Student: The target is the ferrous iron transporter FeoA-like domain-containing protein from Marispirochaeta.

Target sequence: MESGINHPDHQLISLADVPPGAEVRIRSLRGGRGMRQRLLDLGVVPGEKIRVIRGGRGMPHVLMVKTSKIMLGHGIVRHILVSLSSSEDPPEEQN

Starting binder: PSIEEVQEEFSNILKKYGVDGKFLMIAQKGKYLEIGVFAKISKKLEKELRKLAKEMNVELFLYQ

Folding the sequences together gives this model.
Amino acid sequence: MESGINHPDHQLISLADVPPGAEVRIRSLRGGRGMRQRLLDLGVVPGEKIRVIRGGRGMPHVLMVKTSKIMLGHGIVRHILVSLSSSEDPPEEQN
Amino acid sequence: PSIEEVQEEFSNILKKYGVDGKFLMIAQKGKYLEIGVFAKISKKLEKELRKLAKEMNVELFLYQ
Repeated sequence: MESGINHPDHQLISLADVPPGAEVRIRSLRGGRGMRQRLLDLGVVPGEKIRVIRGGRGMPHVLMVKTSKIMLGHGIVRHILVSLSSSEDPPEEQN
Repeated sequence: PSIEEVQEEFSNILKKYGVDGKFLMIAQKGKYLEIGVFAKISKKLEKELRKLAKEMNVELFLYQ
């Protein structure tokens, strides 16, 4: 685990594996250009924090992105890589 | 309508034509709802989807 300002290594998981109630940060979008462009237009962009309202394996996910509610089918959710926003940072005692 | 109602109605029609709804994307932007379908569909199915979209007052985007 690296501390400080450097972010070269993050544990990425598929949005498909994020349970309801969790907050995540979007890290990468894959898939076709049209799908990615639509996601960006909806505010699903790298760096954005979102909250998963509903989801489940093989089920659509419902997200809250700012004030917009967005449902993504499982085939789309698989292309979105995220990190959990509650990741722990060790206490900073570096002098 | 709600996102859940739109998802259900569109998925029912897609299923009737043998199309998996796993490539749906529905967004609520204020009072507007948009639905995107990212799958190959027949012209007959497209016509039915457009009719449903009009009936539900949602905007439909089709990606082939």

Tutor: The structures and outcomes we discuss are computed by a structural model and remain unverified by measurement.

Student: What does the first trial, Ile26→Met + Phe61→Glu in the binder, do?

Tutor: Computed binding goes down sharply. Met26 keeps its strand's backbone hydrogen bond and side-chain contact with target Met71. Glu61, however, loses the ring's contact with target Arg38, despite its complementary charge. That loss is the likelier cause.

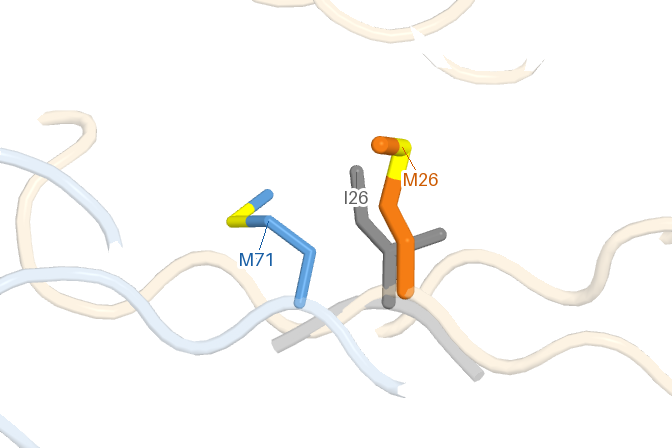
Ile26→Met beside target Met71, with the old side chain gray, the new one orange and target residues blue. Dashes in these pictures mark polar contacts in a single prediction; only those that persist from model to model count as bonds in the text.

Student: What about Met25→Ala + Glu48→Asp?

Tutor: This is expected to be a weaker binder. Met25 reaches target Arg38, Leu39, Leu42, Leu72 and Ile76, whereas alanine only grazes this largely hydrophobic patch, probably leaving it underfilled in this setting. Helical position 48 has no lasting target contact either way.

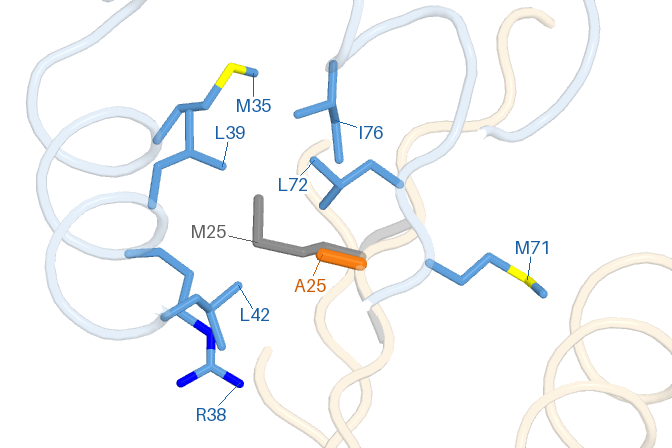
Met25→Ala near target Leu42, Leu72 and Ile76.

Student: And Ala27→Pro + Tyr63→Ile?

Tutor: Predicted affinity is much lower. Position 27 trades target Leu42 for Lys69 and the binder shifts, perhaps because proline distorts the interface strand. Position 63 makes only faint contact before and after.

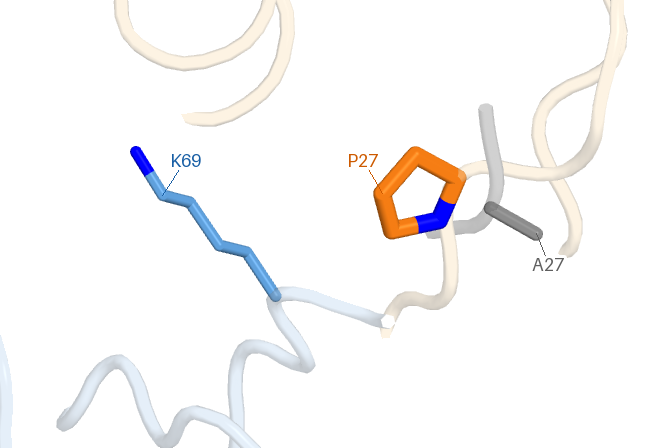
Ala27→Pro near target Lys69, with the old binder overlaid on the new pose.

Student: How does Phe23→Gln + Met25→Gln fare?

Tutor: It is predicted to be very damaging. Gln23 loosens the loop's contact with target Gly75. Gln25 hydrogen-bonds to target Arg38 but gives up Leu39 and Ile76. A polar amide probably suits these greasy surroundings poorly.

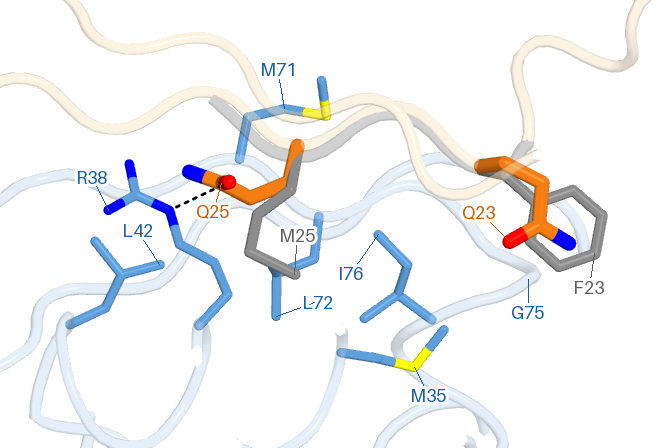
Phe23→Gln + Met25→Gln near target Arg38, Leu42 and Gly75.

Student: What happens with Met25→Pro + Ile26→Ala?

Tutor: Computed binding drops steeply. The binder can no longer be placed reliably, so its new contacts are unknown. Removing two large side chains and adding proline may disrupt the strand that pairs with the target.

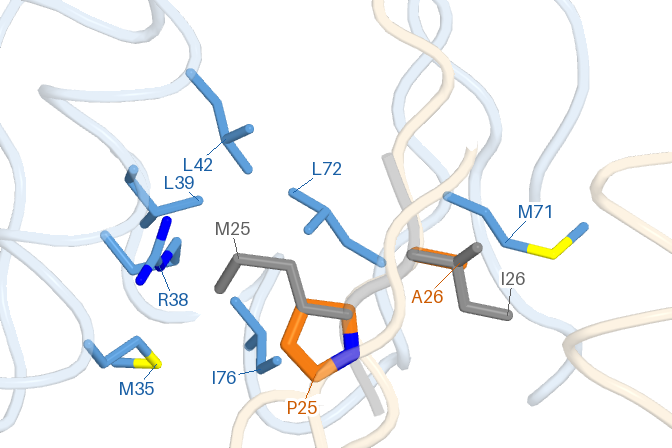
Met25→Pro + Ile26→Ala, with target Leu42, Met71 and Leu72.

Student: And Leu24→Ala + Lys29→Arg?

Tutor: The pair is predicted to be tolerated, without a gain. Position 24 bonds to target Gly73 through its backbone, which alanine preserves. Arg29 loses contact with target Leu42 and still puts a positive charge near Arg38. The starting binder remains the best design so far.

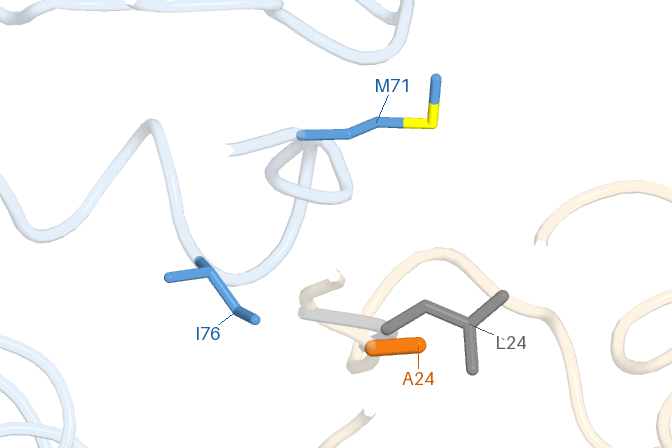
Leu24→Ala near target Met71 and Ile76.

Student: What does Gln7→Phe + Ile26→Val do?

Tutor: Predicted affinity is higher, and both replacements carry forward. From the first helix, Gln7 meets only target Met71, while phenylalanine also covers Pro60, Leu72 and Gly73. That broader nonpolar contact plausibly helps, though Val26 may contribute. It keeps the backbone bond to Met71 while giving up the side-chain contact.

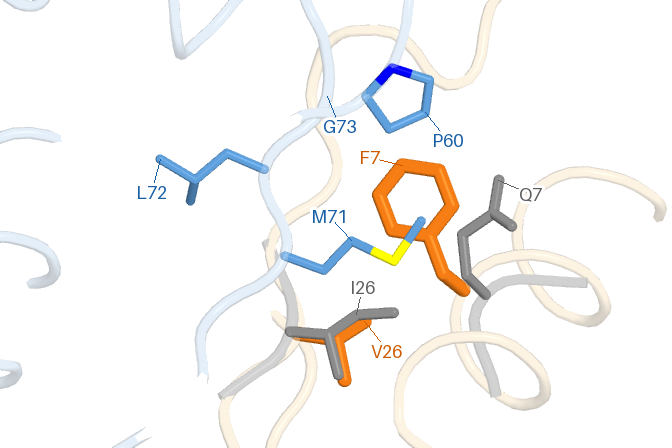
Gln7→Phe + Ile26→Val beside target Pro60, Met71, Leu72 and Gly73.

Student: On that background, what about Ile3→Ala + Phe23→Ile + Met25→Gly + Val26→Ala?

Tutor: Computed binding goes down. Ala3 loses target Lys69 and Ile70, and Gly25 has no side chain for the hydrophobic patch. The strand slips, so positions 23 and 25 take over the backbone bonds to target Gly73 and Met71. Losing so much bulk may let it slide.

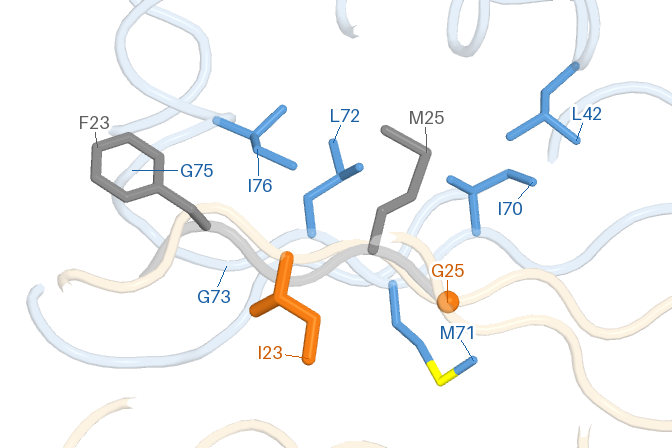
Phe23→Ile + Met25→Gly along target Met71, Leu72 and Gly73.

Student: And Gly21→Ser + Met25→Ala + Gly36→Ser + Tyr63→Ile?

Tutor: This is expected to be a stronger binder, and becomes the best design so far. Ser36, on the second strand, adds a hydrogen bond to target Arg38. Ile63, on the third, adds Arg38 to its contact with Gly34. Loop position 21 still just brushes target Gly73, and Ala25 retains only Leu72. Since Met25→Ala also appears in an earlier setback, the new Arg38 contacts may compensate for it.

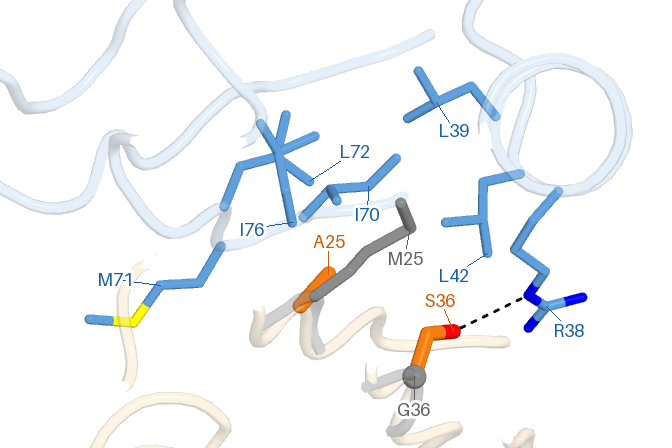
Met25→Ala + Gly36→Ser near target Arg38, Leu42 and Leu72.

Student: How about Phe38→Leu + Phe61→Tyr?

Tutor: Predicted affinity is lower. Binder position 38 still meets target Met35, Arg38 and Ile76, and position 61 still meets Arg38. However, binder Ala25 loses target Leu72 and Ile63 loses Arg38, suggesting that the two phenylalanines give a snugger fit.

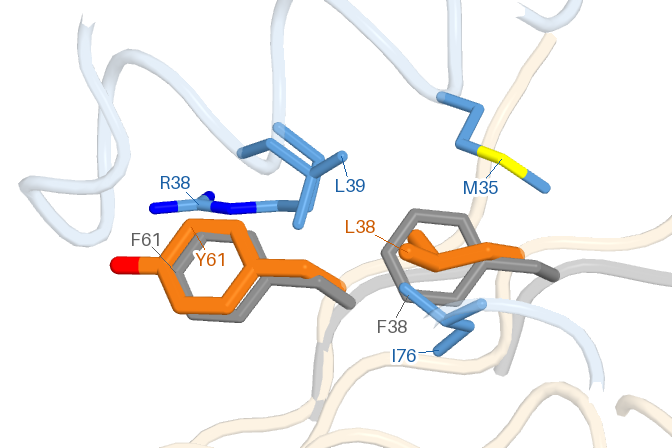
Phe38→Leu + Phe61→Tyr beside target Met35, Arg38 and Ile76.

Student: What comes of Ser36→Gly + Ile63→Leu?

Tutor: The pair is predicted to be damaging. Gly36 cannot make serine's hydrogen bond to target Arg38, and Leu63 keeps Arg38 but loses Gly34. Either loss could matter, and new contacts elsewhere apparently do not compensate.

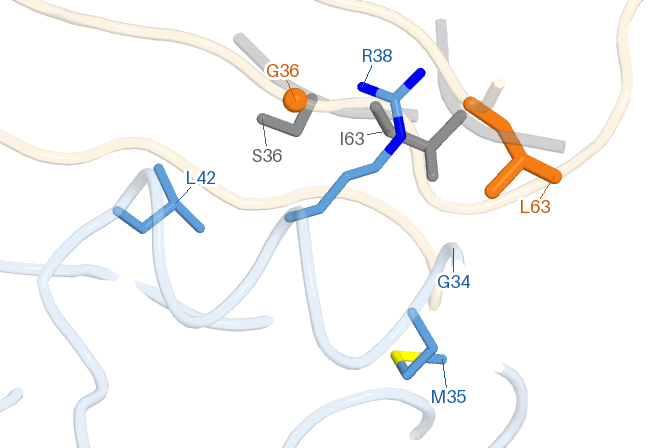
Ser36→Gly + Ile63→Leu near target Gly34 and Arg38.

Student: And Phe23→Tyr + Asn57→Gly?

Tutor: Computed binding is about the same, so neither is kept. Both positions lie in loops. Either ring only skims target Ile76, and position 57 stays off the interface.

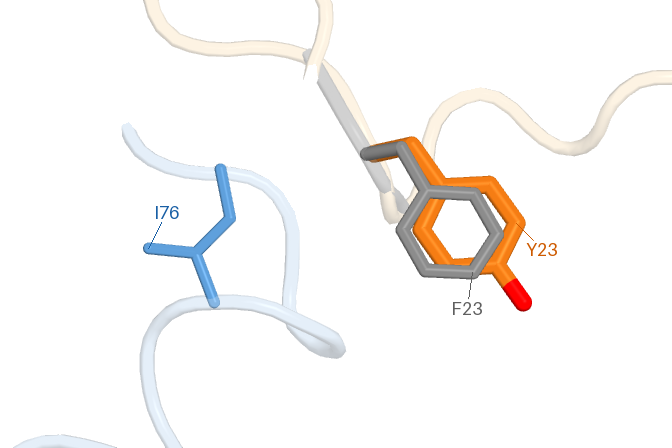
Phe23→Tyr near target Ile76.

Student: What does Val26→Pro + Ala27→Thr do?

Tutor: It is predicted to be tolerated, but brings no gain and is not kept. Pro26 touches target Met71 and retains a backbone bond to it, presumably through its carbonyl, since proline has no amide hydrogen. Position 27 swaps target Ile70 for Leu42, exchanging one nonpolar partner for another.

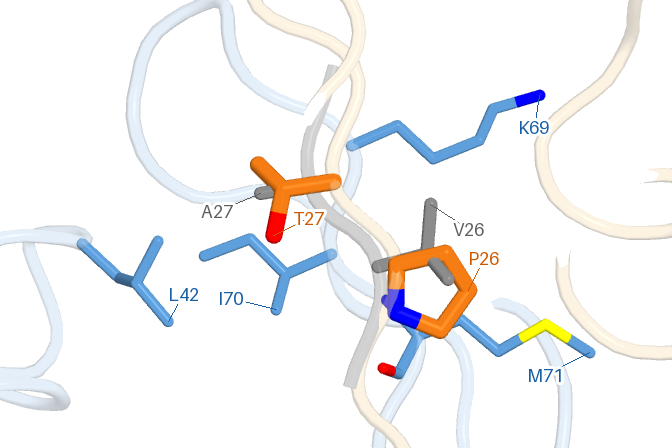
Val26→Pro + Ala27→Thr near target Leu42, Ile70 and Met71.

Student: And Val26→Glu + Glu34→Arg?

Tutor: This is expected to be a far weaker binder. Position 26 loses its backbone bond to target Met71 and moves against Leu42 as the binder shifts. Arg34 forfeits the salt bridge to target Arg38. Both a charge beside leucine and repulsion between arginines could contribute.

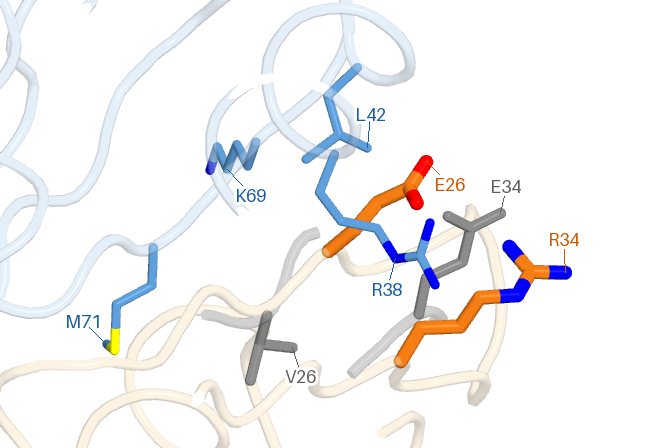
Val26→Glu + Glu34→Arg near target Arg38, Leu42 and Met71.

Student: What about Phe23→Tyr + Leu33→Phe?

Tutor: The pair is predicted to be advantageous and is carried forward. Tyr23 again just grazes target Ile76, and position 33, on the second strand, makes no stable target contact. The earlier neutral trial with Tyr23 hints that Phe33 matters, perhaps within the binder's fold, but the contacts do not explain the gain.

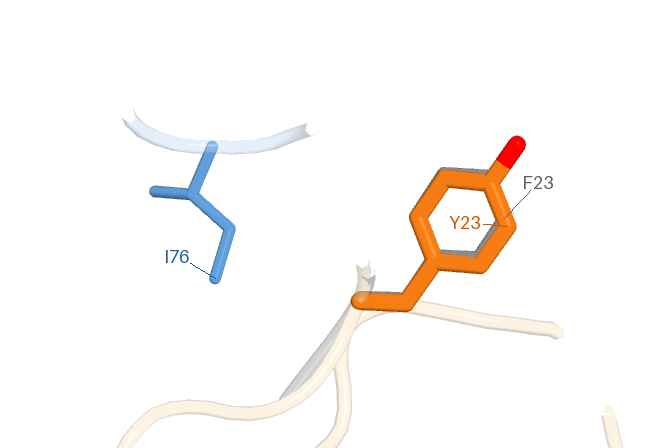
Phe23→Tyr beside target Ile76.

Student: How does Leu24→Ile + Ile63→Pro fare?

Tutor: Computed binding goes down. Ile24 preserves the backbone bond to target Gly73, but Pro63 loses both Gly34 and Arg38, making it the likelier cause.

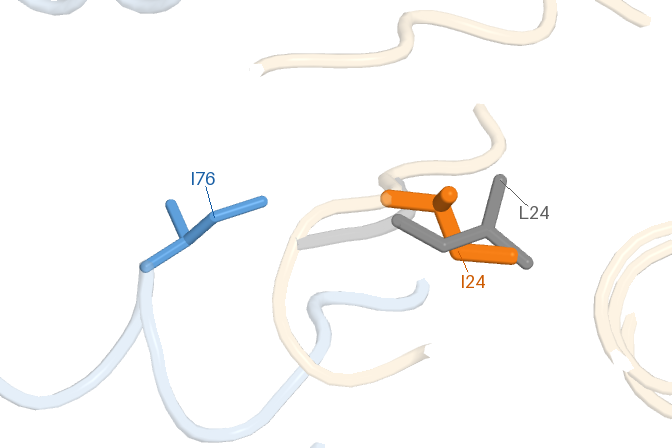
Leu24→Ile near target Ile76.

Student: And Phe7→Met + Tyr23→Val?

Tutor: Predicted affinity is essentially unchanged, so neither is kept. Met7 holds target Met71 but loses Pro60, and Val23 is as marginal against Ile76 as tyrosine. Neither ring seems essential here.

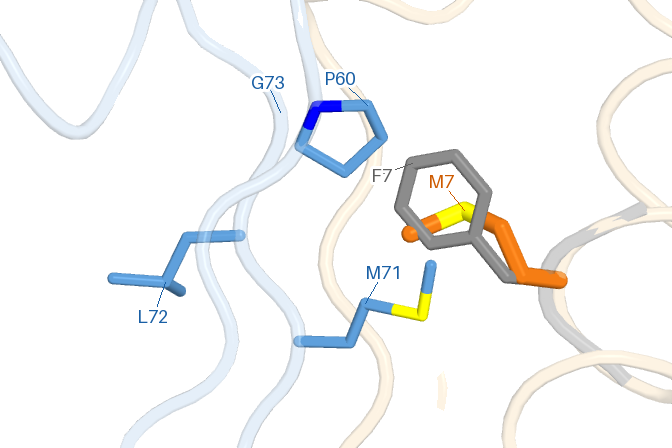
Phe7→Met near target Pro60 and Met71.

Student: Which design is best overall?

Tutor: The one carrying Gln7→Phe + Gly21→Ser + Phe23→Tyr + Met25→Ala + Ile26→Val + Leu33→Phe + Gly36→Ser + Tyr63→Ile. Its predicted affinity is far higher than the starting binder's, and its interface is modelled with confidence.

Final sequence: PSIEEVFEEFSNILKKYGVDSKYLAVAQKGKYFEISVFAKISKKLEKELRKLAKEMNVELFLIQ

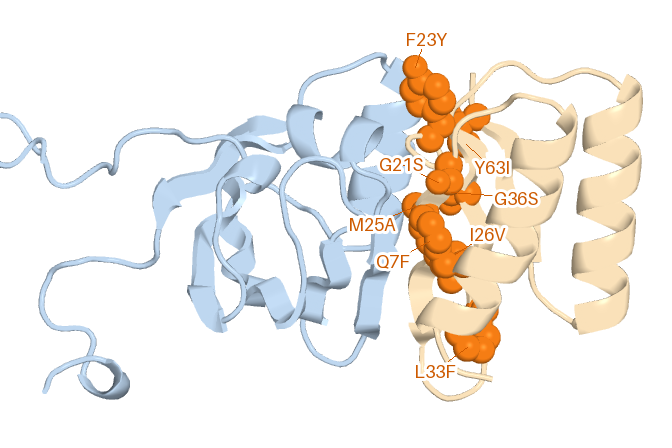
The final complex, with the target pale blue, the binder pale orange and side chains that differ from the start as orange spheres.

Student: So what does this target want from a binder?

Tutor: The predictions favor a strand held in register, with binder positions 24, 26 and 28 making backbone bonds to target Gly73, Met71 and Lys69, and loop residue Lys22 bonding to Gly75 and Ile76. Side chains at 24 and 26 have some freedom. On the first helix, they favor nonpolar bulk at 3 and 7 over target Met71, with either phenylalanine or methionine at 7.

They also favor surrounding target Arg38 with an acid at binder position 34, a small hydroxyl at 36, phenylalanines at 38 and 61, and isoleucine at 63. Position 25 suits methionine, or alanine alongside the added Arg38 contacts, and Phe33 may help indirectly.

The replacements to avoid, judged only in combinations, are proline at 25, 27 or 63, glutamine or glycine at 25, glutamate at 26 or 61, and arginine at 34.